# Redesigning a nanobody against a PadR-type protein

The target was the transcription regulator PadR N-terminal domain-containing protein from Alphaproteobacteria.

Target sequence: MKRNRPLSSQAQDLLAILASAPNDWCYGYELMKATGIKSGTLYPVLMRLDERGLLESKWTPPDVEGKPPRHAYRLTDAGLKAAREVKASSPTLTSFKEQTA

Starting nanobody, numbered sequentially along the chain: QVQLVESVGGLVQPGDSLRLSCAASGPNVLIILMAWFRQVPGKEREFVSHINAIGRTKYADSVEGRFTISRDSAKRTVYLQMNTLAPEDTAAYYCAALGIGSGGYSDDSDFASWGQGTLVTVSS

A model of the two together, with the target as the first chain:
């Protein structure tokens, strides 16, 4: 049985940030900085979003020798849809640059 | 990397106010954190304030209550309102920024862009 619960405010913030650069992969550190969510909370929230099919992840190699590889995150199509619904209800949290044709 | 252009600083009297600004130009990326640092000659650069992508702010204890950081609605310009200035606030002030996709780690060396600095002098 699948429940359609509202996303937590922290999940909404993450969706908003990821949707602002939907073609770019974001590191967990960048998401922490962008949302203010600490690592001990951030990664469980990301895991729940992944379980819901709203984001995908991949490993990236370190760009500084001696540092560990890092997970990068991006929204799925379902995640982009969810983020647009969040944007409609909380526009002050998502200062996106939009282009008009 | 984004380029940062700081406003001209100034020479002011104790108790005066001064507003610094820092505008980002260059690549059209989300700037997730903008910060101010300062450096007194002969000392290490110290954190002053930052503001992140969702508007959360942080201040060094020495400036909290007197300084205010803010961003414009486009999030490409950051401001530092400095009130009740004192001689110990005399320093070169530097703007710093972190854009999404910069690959930084969680320490101060992870800021990808720095301004050239602007001098603020509070005379007695």
């Amino acid at each position: 049985m699948k429940r359609n619960r509202p996303l937590s405010s922290q999940a909404q913030d993450l969706l908003a940030i990821l949707a602002s650069a939907p073609n770019d992969w974001c590191y967990g550190y960048e998401l922490m900085k962008a949302t203010g969510i600490k690592s001990g909370t951030l990664y469980p929230v990301l895991m729940r979003l992944d379980e819901r099919g709203l984001l995908e992840s991949k490993w990236t190699p370190p760009d500084v020798e001696g540092k560990p590889p890092r997970h990068a995150y991006r929204l799925t199509d379902a995640g982009l849809k969810a983020a647009r619904e969040v944007k409609a209800s909380s526009p002050t949290l998502t200062s996106f640059k939009e282009q008009t044709a | 990397q984004v380029q940062l252009v700081e406003s001209v600083g100034g020479l002011v009297q104790p108790g005066d106010s001064l507003r610094l600004s820092c505008a980002a130009s260059g690549p059209n990326v989300l700037i997730i954190l903008m910060a101010w640092f300062r450096q007194v000659p002969g000392k290490e650069r110290e954190f002053v304030s930052h503001i992140n992508a969702i508007g959360r702010t942080k201040y060094a204890d020495s400036v909290e209550g007197r300084f205010t950081i803010s961003r414009d609605s486009a999030k490409r310009t950051v401001y530092l309102q400095m009130n009740t200035l004192a001689p110990e606030d005399t320093a070169a002030y530097y703007c710093a920024a972190l854009g999404i996709g910069s690959g930084g780690y969680s320490d101060d060396s992870d800021f990808a862009s720095w301004g050239q600095g602007t001098l603020v002098t509070v005379s007695s």

All structures and binding effects here were computed rather than measured, and could be mistaken.

1. N52W and G103K were made on the starting nanobody, the template until a mutant outranked it. N52 in CDR2 grazed target A34 and T35, while the backbone of G103 in CDR3 hydrogen-bonded to target E30 and R70. I'd call the pair a heavy loser for predicted binding. The mutant had no reliable placement on the target, so its contacts could not be read. Lysine may have distorted the glycine turn or been repelled by target R70.

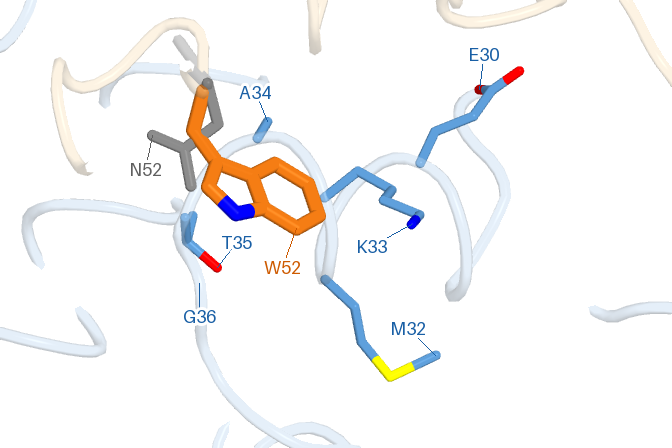
N52W overlaid on the template's pose near target K33, A34 and T35, with the old side chain gray, the new one orange and target residues blue. Dashes in these pictures mark polar contacts in a single prediction; the text counts only contacts that most of the models share.

2. L33R and R56Y changed a CDR1 leucine that lay against target K33 and a CDR2 arginine with no consistent partner. In this model, the swaps appeared to leave the nanobody far worse at binding. No trustworthy complex emerged. I suspected the positive charge placed beside a target lysine, though the tyrosine could have contributed.

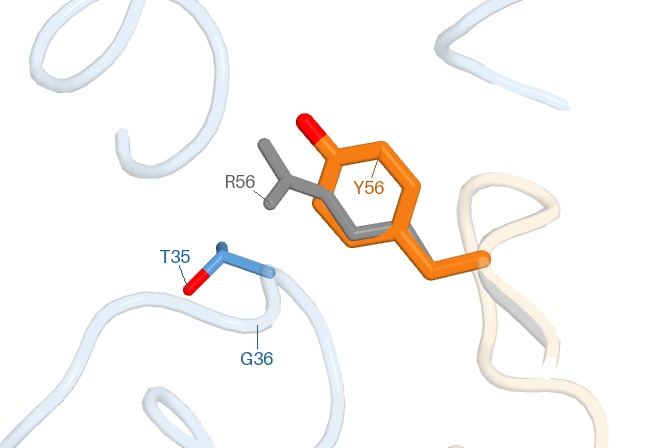
R56Y overlaid on the template's pose, beside target T35 and G36.

3. L30V and I32G in CDR1 came with S106N in CDR3. L30 rested on target S20, I32 on target E30 and A34, and S106 on target Y29. The prediction classed this mutant as strongly affinity-reducing. Its position on the target was uncertain. Glycine removes a packing side chain and loosens the backbone, which made I32G a plausible cause among the three.

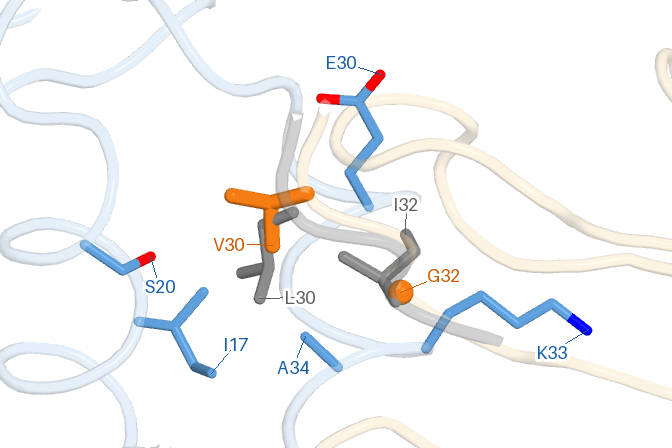
L30V and I32G superimposed on the template's pose, with target I17, S20, E30 and A34.

4. I32F, L33F and G101I enlarged three interface residues. In CDR1, I32 covered target E30 and A34, and L33 met target K33; in CDR3, the G101 backbone bonded to target E30. The predicted effect was that binding got much weaker. There was no dependable structure to inspect, but the added bulk may have held both loops away from the target helix.

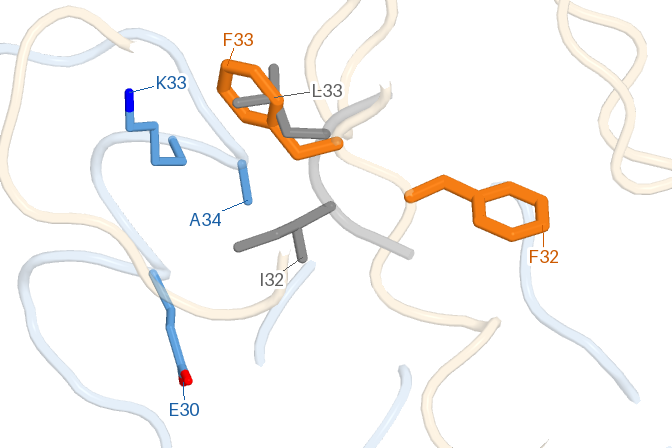
I32F and L33F laid onto the template's pose, by target E30, K33 and A34.

5. L33F was paired with N52E, replacing the leucine on target K33 and the asparagine that brushed target A34 and T35. Relative to the template, the pair was predicted to be very detrimental to binding. The mutant could not be placed with confidence. A second loss involving F33 cast suspicion on the ring, although glutamate might also have paid a penalty for shedding water against an uncharged patch.

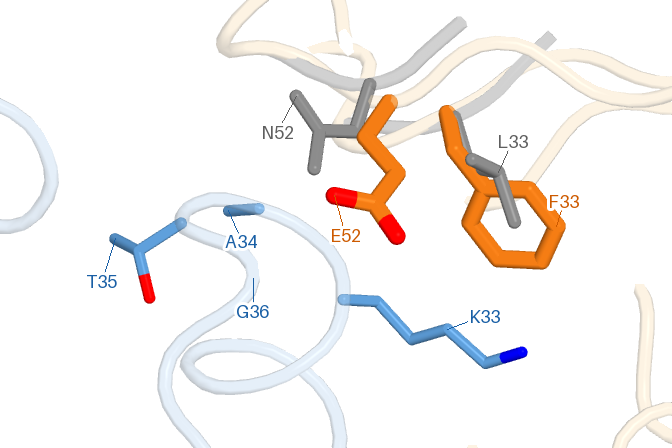
N52E and L33F with target K33, A34, T35 and G36.

6. L33N and G103A altered the leucine against target K33 and the glycine whose backbone bound target E30 and R70. Set against the template for computed binding, the advantage went to the template. The loss was plain, though smaller than the earlier ones, and the binding mode was unresolved. Asparagine may have been a poor partner for the lysine's aliphatic stem, or even a methyl may have disturbed the CDR3 turn.

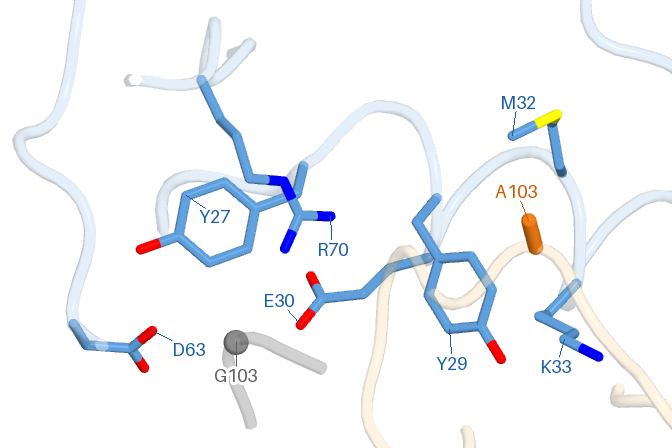
G103A overlaid on the template's pose, near target Y29, E30 and R70.

7. N52Y and S102H put rings into CDR2 and CDR3. N52 had only skimmed target A34 and T35, and S102 bonded to target E30 through its backbone. I'd call the pair neutral for predicted binding, and it was not carried forward. Y52 lay along target K33 to G36, and H102 kept the backbone bond. The A53 backbone and R56 gained hydrogen bonds to the main chain of target A34 and T35, respectively. Position 52 could apparently house a ring, but the richer contacts did not explain the tie.

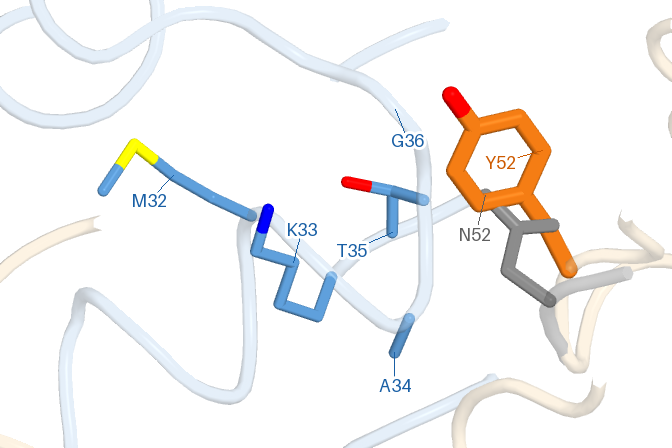
N52Y alongside target K33, A34, T35 and G36.

8. A53L and G101L introduced leucines where A53 in CDR2 just reached target I17 and the G101 backbone bonded to target E30. In this model, the nanobody appeared far worse at binding. No convincing arrangement was found. Both sites may need small residues so that the main chain can approach the target, but their effects could not be separated.

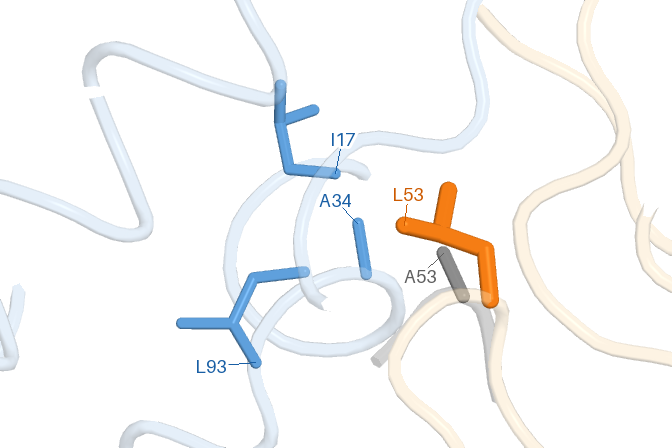
A53L superimposed on the template's pose, with target I17, A34 and L93.

9. A53L and I54Y in CDR2 were combined with S106I in CDR3. A53 grazed target I17, I54 sat against it, and S106 leaned on target Y29. The computed classification was strongly affinity-reducing. New contacts could not be assigned reliably. Two enlarged neighbours might have overfilled the space by target I17, and a β-branched residue at 106 could have altered CDR3.

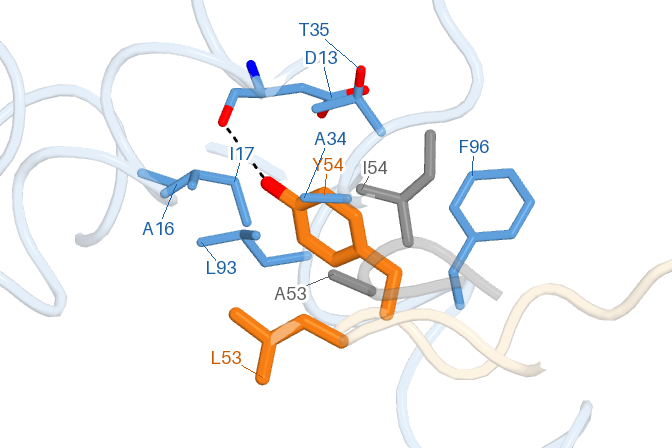
I54Y and A53L among target D13, I17, A34 and T35.

10. I54V and R56K were conservative CDR2 swaps, at the isoleucine on target I17 and the arginine without a steady contact. The expected effect was that binding got stronger, and this mutant became the template. The nanobody shifted, with V54 settling against target D13 and T35, and the backbones of A53 and V54 bonding to that of target A34. K56 hydrogen-bonded to the backbone of target T35, and I100 in CDR3 gained contact with target E30. Slimmer side chains probably let CDR2 close in on the helix end, where carbonyls are typically free, though neither swap was tested alone.

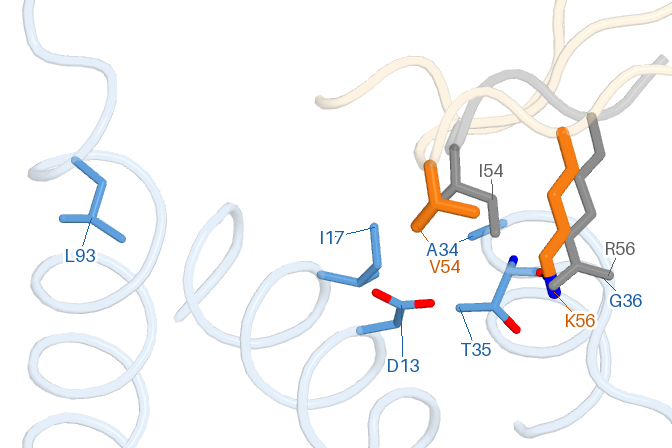
I54V and R56K with target D13, I17, A34 and T35.

11. I32L in CDR1 accompanied L98A and I100L in CDR3. I32 contacted target E30 and A34, L98 lay on target K33, and I100 met target C26 and E30. Relative to the template, the set was predicted to be beneficial for binding, and all three were carried forward. L32 kept the same partners, L100 additionally reached target D24, and A98 only brushed target K33. N52 lost a hydrogen bond to that lysine's backbone. Leucine's different branching may have fitted better, or alanine may have made room around target K33.

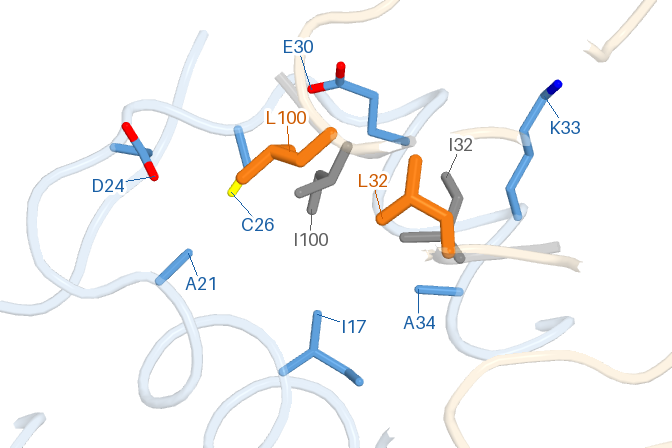
I100L and I32L near target D24, C26, E30 and A34.

12. V29I and I31M in CDR1 went in with G101Q. V29 had no regular partner, I31 rested on target F96, and the G101 backbone bonded to target E30. In modelled binding against the template, the advantage went heavily to the template. The mutant's placement was unreliable. Polar glutamine had now joined isoleucine and leucine in poorly ranked mutants, suggesting that position 101 needed glycine, though other swaps were always present.

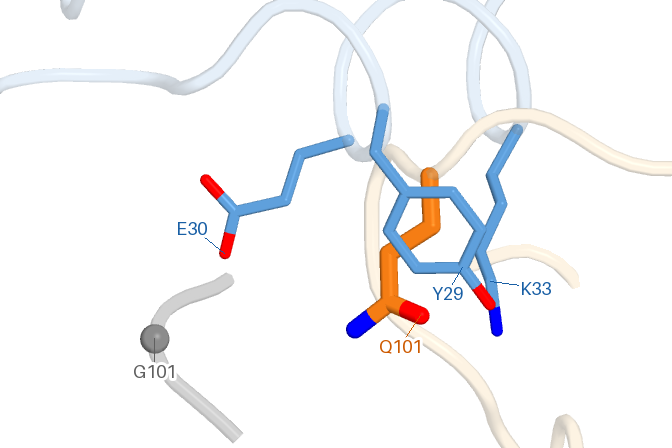
G101Q laid onto the template's pose, by target Y29, E30 and K33.

13. N28T and G104S changed a CDR1 asparagine lying on target Q99 and a CDR3 glycine in glancing contact with target Y29 and R70. I'd call these a loser for predicted binding, by a wide margin. No credible complex resulted, and the modest original contacts did not explain so large a loss. G104 may have adopted backbone angles unfavorable to serine.

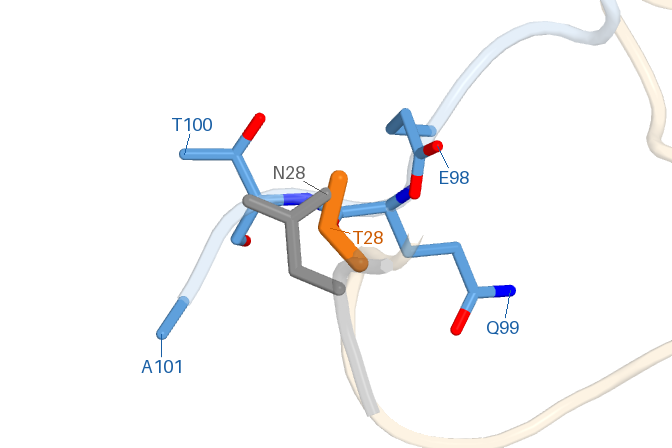
N28T overlaid on the template's pose, beside target E98, Q99 and T100.

14. G104N and Y105R were adjacent CDR3 swaps. G104 skimmed target Y29 and R70, and Y105 lay against target K67 and R70. In this model, they appeared to leave the nanobody much worse at binding. The new contacts were indeterminate. Arginine could have been repelled by the two basic target residues, but losing the glycine was an equally reasonable explanation.

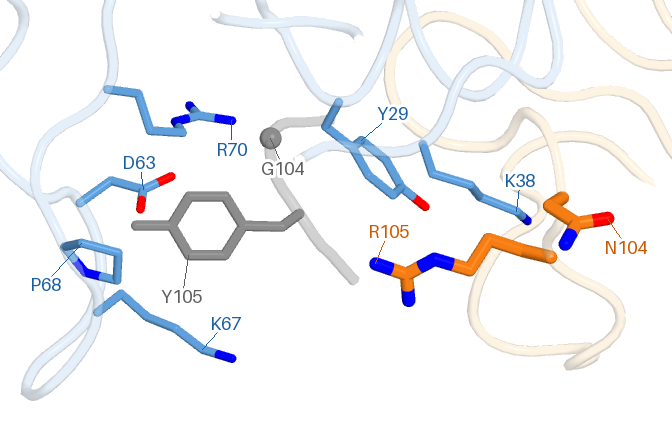
Y105R and G104N superimposed on the template's pose, with target Y29, K67 and R70.

15. G104N was next paired with F111M, combining the glycine near target Y29 and R70 with a CDR3 phenylalanine that made no persistent target contact. The predicted classification was strongly affinity-reducing. The mutant found no well-defined position. Every mutant lacking G104 had fallen sharply, which pointed toward loop geometry, although F111 might also have supported the loop from within.

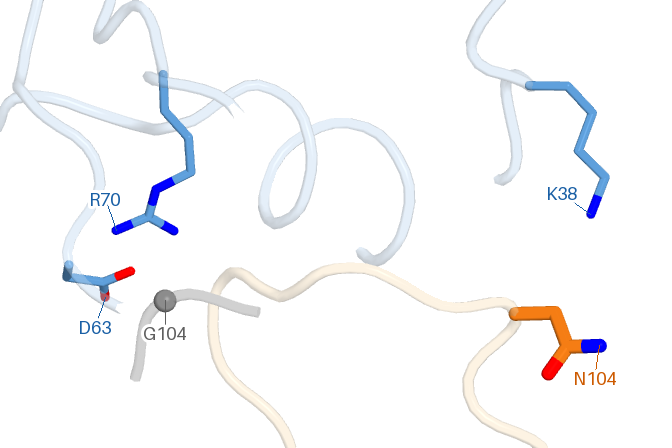
G104N laid onto the template's pose, near target K38, D63 and R70.

16. Y105G and S106P replaced the CDR3 tyrosine on target K67 and R70 and the serine that by now only grazed target Y29. The computed effect was that binding got stronger, and the mutant became the template. The nanobody repositioned, P106 came to rest on target Y29, and the backbones of G103 and G105 hydrogen-bonded to target K33. Glycine's freedom and proline's constraint may together have turned the loop's carbonyls toward the lysine. Proline also tends to sit well on aromatic rings.

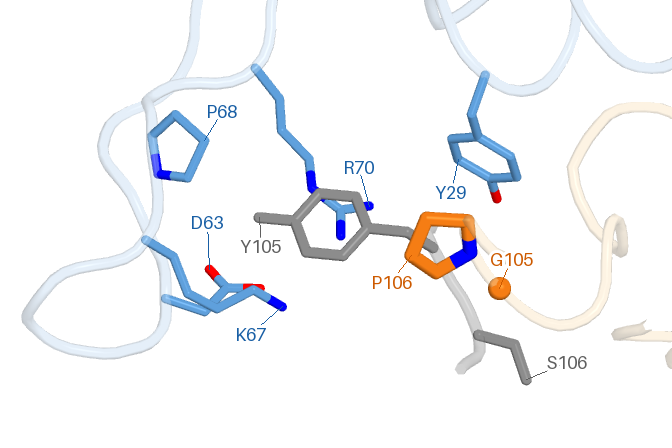
Y105G and S106P with target Y29, K67 and R70.

17. L30Q in CDR1 and D108V in CDR3 altered two light contacts, L30 with target I17 and S20, and D108 with target K33. Relative to the template, the pair was expected to be highly detrimental to binding. No reliable structure emerged, and such faint contacts hardly accounted for the drop. The aspartate may have attracted target K33 from a distance, or the leucine may have helped organize CDR1.

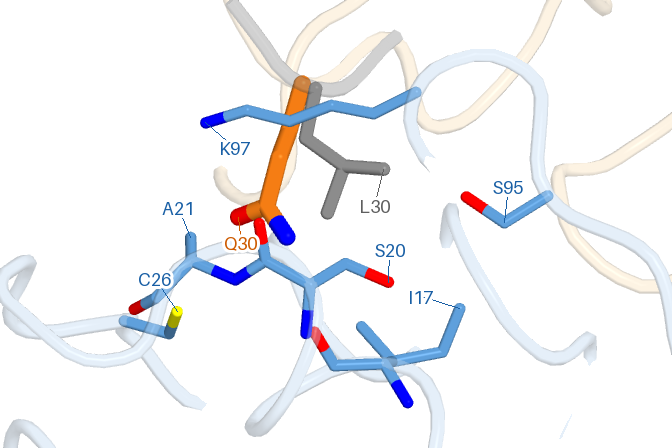
L30Q overlaid on the template's pose, near target I17, S20 and A21.

18. L30Y and I31S in CDR1 were joined by D110R in CDR3. L30 brushed target I17 and S20, I31 no longer had a steady partner, and the D110 backbone bonded to target K33. Mutant versus template, the predicted binding advantage lay overwhelmingly with the template. The mutant's interface could not be defined. Reversing a charge beside target K33 seemed a likely cause, though the CDR1 swaps could have shared the blame.

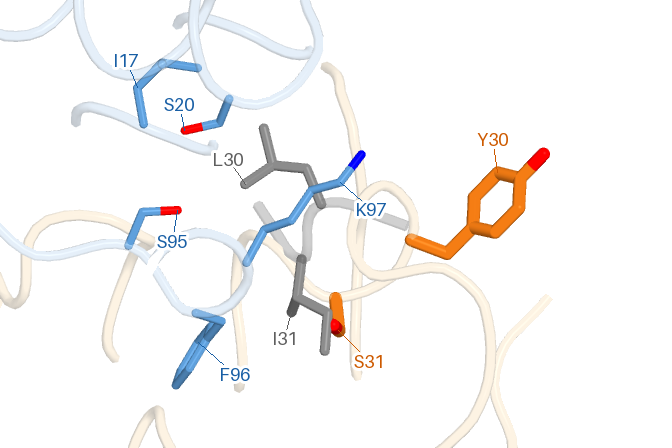
L30Y and I31S superimposed on the template's pose, with target I17, S20 and F96.

19. I31W, A53M and P106F added bulk to each CDR. I31 lacked a consistent contact, A53 nestled against target A34 with a hydrogen bond between their backbones, and P106 sat on target Y29. I'd call the trio a major loser for predicted binding. It could not be positioned with any assurance. Methionine may have pushed CDR2 off the helix end and phenylalanine undone the CDR3 turn, while the tryptophan's part was unclear.

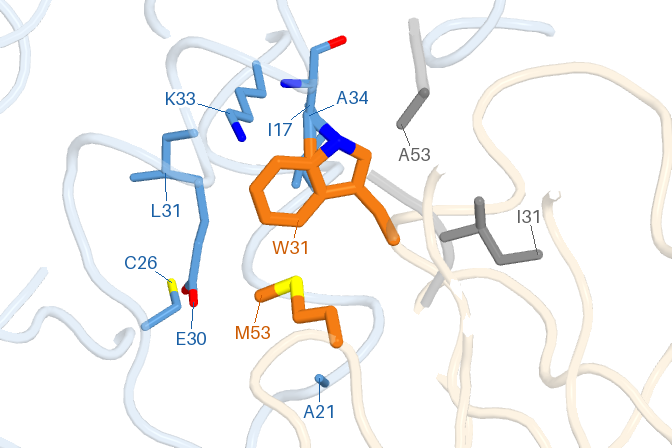
I31W and A53M laid onto the template's pose, among target I17, C26, E30 and A34.

The best design was mutant 16, carrying I32L, I54V, R56K, L98A, I100L, Y105G and S106P. It was predicted to bind far better than the starting nanobody, with moderate confidence in its modelled interface.

Final sequence: QVQLVESVGGLVQPGDSLRLSCAASGPNVLILLMAWFRQVPGKEREFVSHINAVGKTKYADSVEGRFTISRDSAKRTVYLQMNTLAPEDTAAYYCAAAGLGSGGGPDDSDFASWGQGTLVTVSS

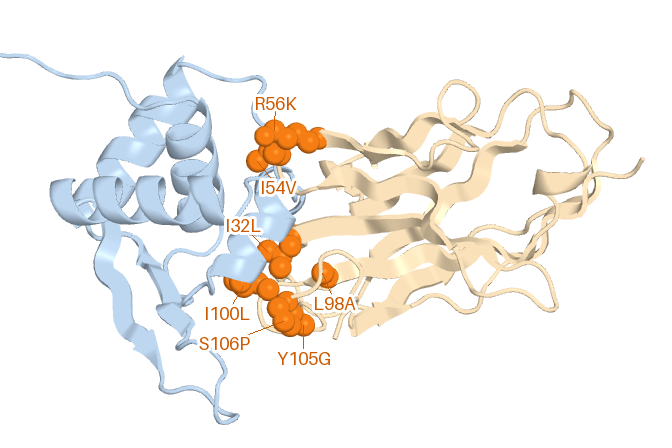
The whole final complex, with the target pale blue, the nanobody pale orange and side chains that differ from the start as orange spheres.

The predictions favored a binder that brought its backbone close to the target helix spanning Y29 to T35. In CDR3, that meant a glycine-rich loop, with G101 bonding to target E30 and the backbones of G103, G105, D107 and D110 gathered around target K33. In CDR2, it meant compact residues, A53 and V54, pairing with the main chain of target A34, and polar donors, N52 and K56, reaching that of target T35.

The favored packing came mostly from modest aliphatic side chains: L32 on target E30 and A34, V54 on target D13, I17 and T35, L100 on target D24, C26 and E30, and P106 on target Y29. Framework R71 also rested on target F96.

Since swaps always came in groups, the cautions remain inferences. The predictions disfavored mutants that replaced the binder's glycines at 101, 103 or 104, enlarged its A53, or changed its L30 or L33, as well as those that added positive charge or removed negative charge near target K33. They favored conservative reshaping of the aliphatic contacts and a glycine-proline pair at binder positions 105 and 106.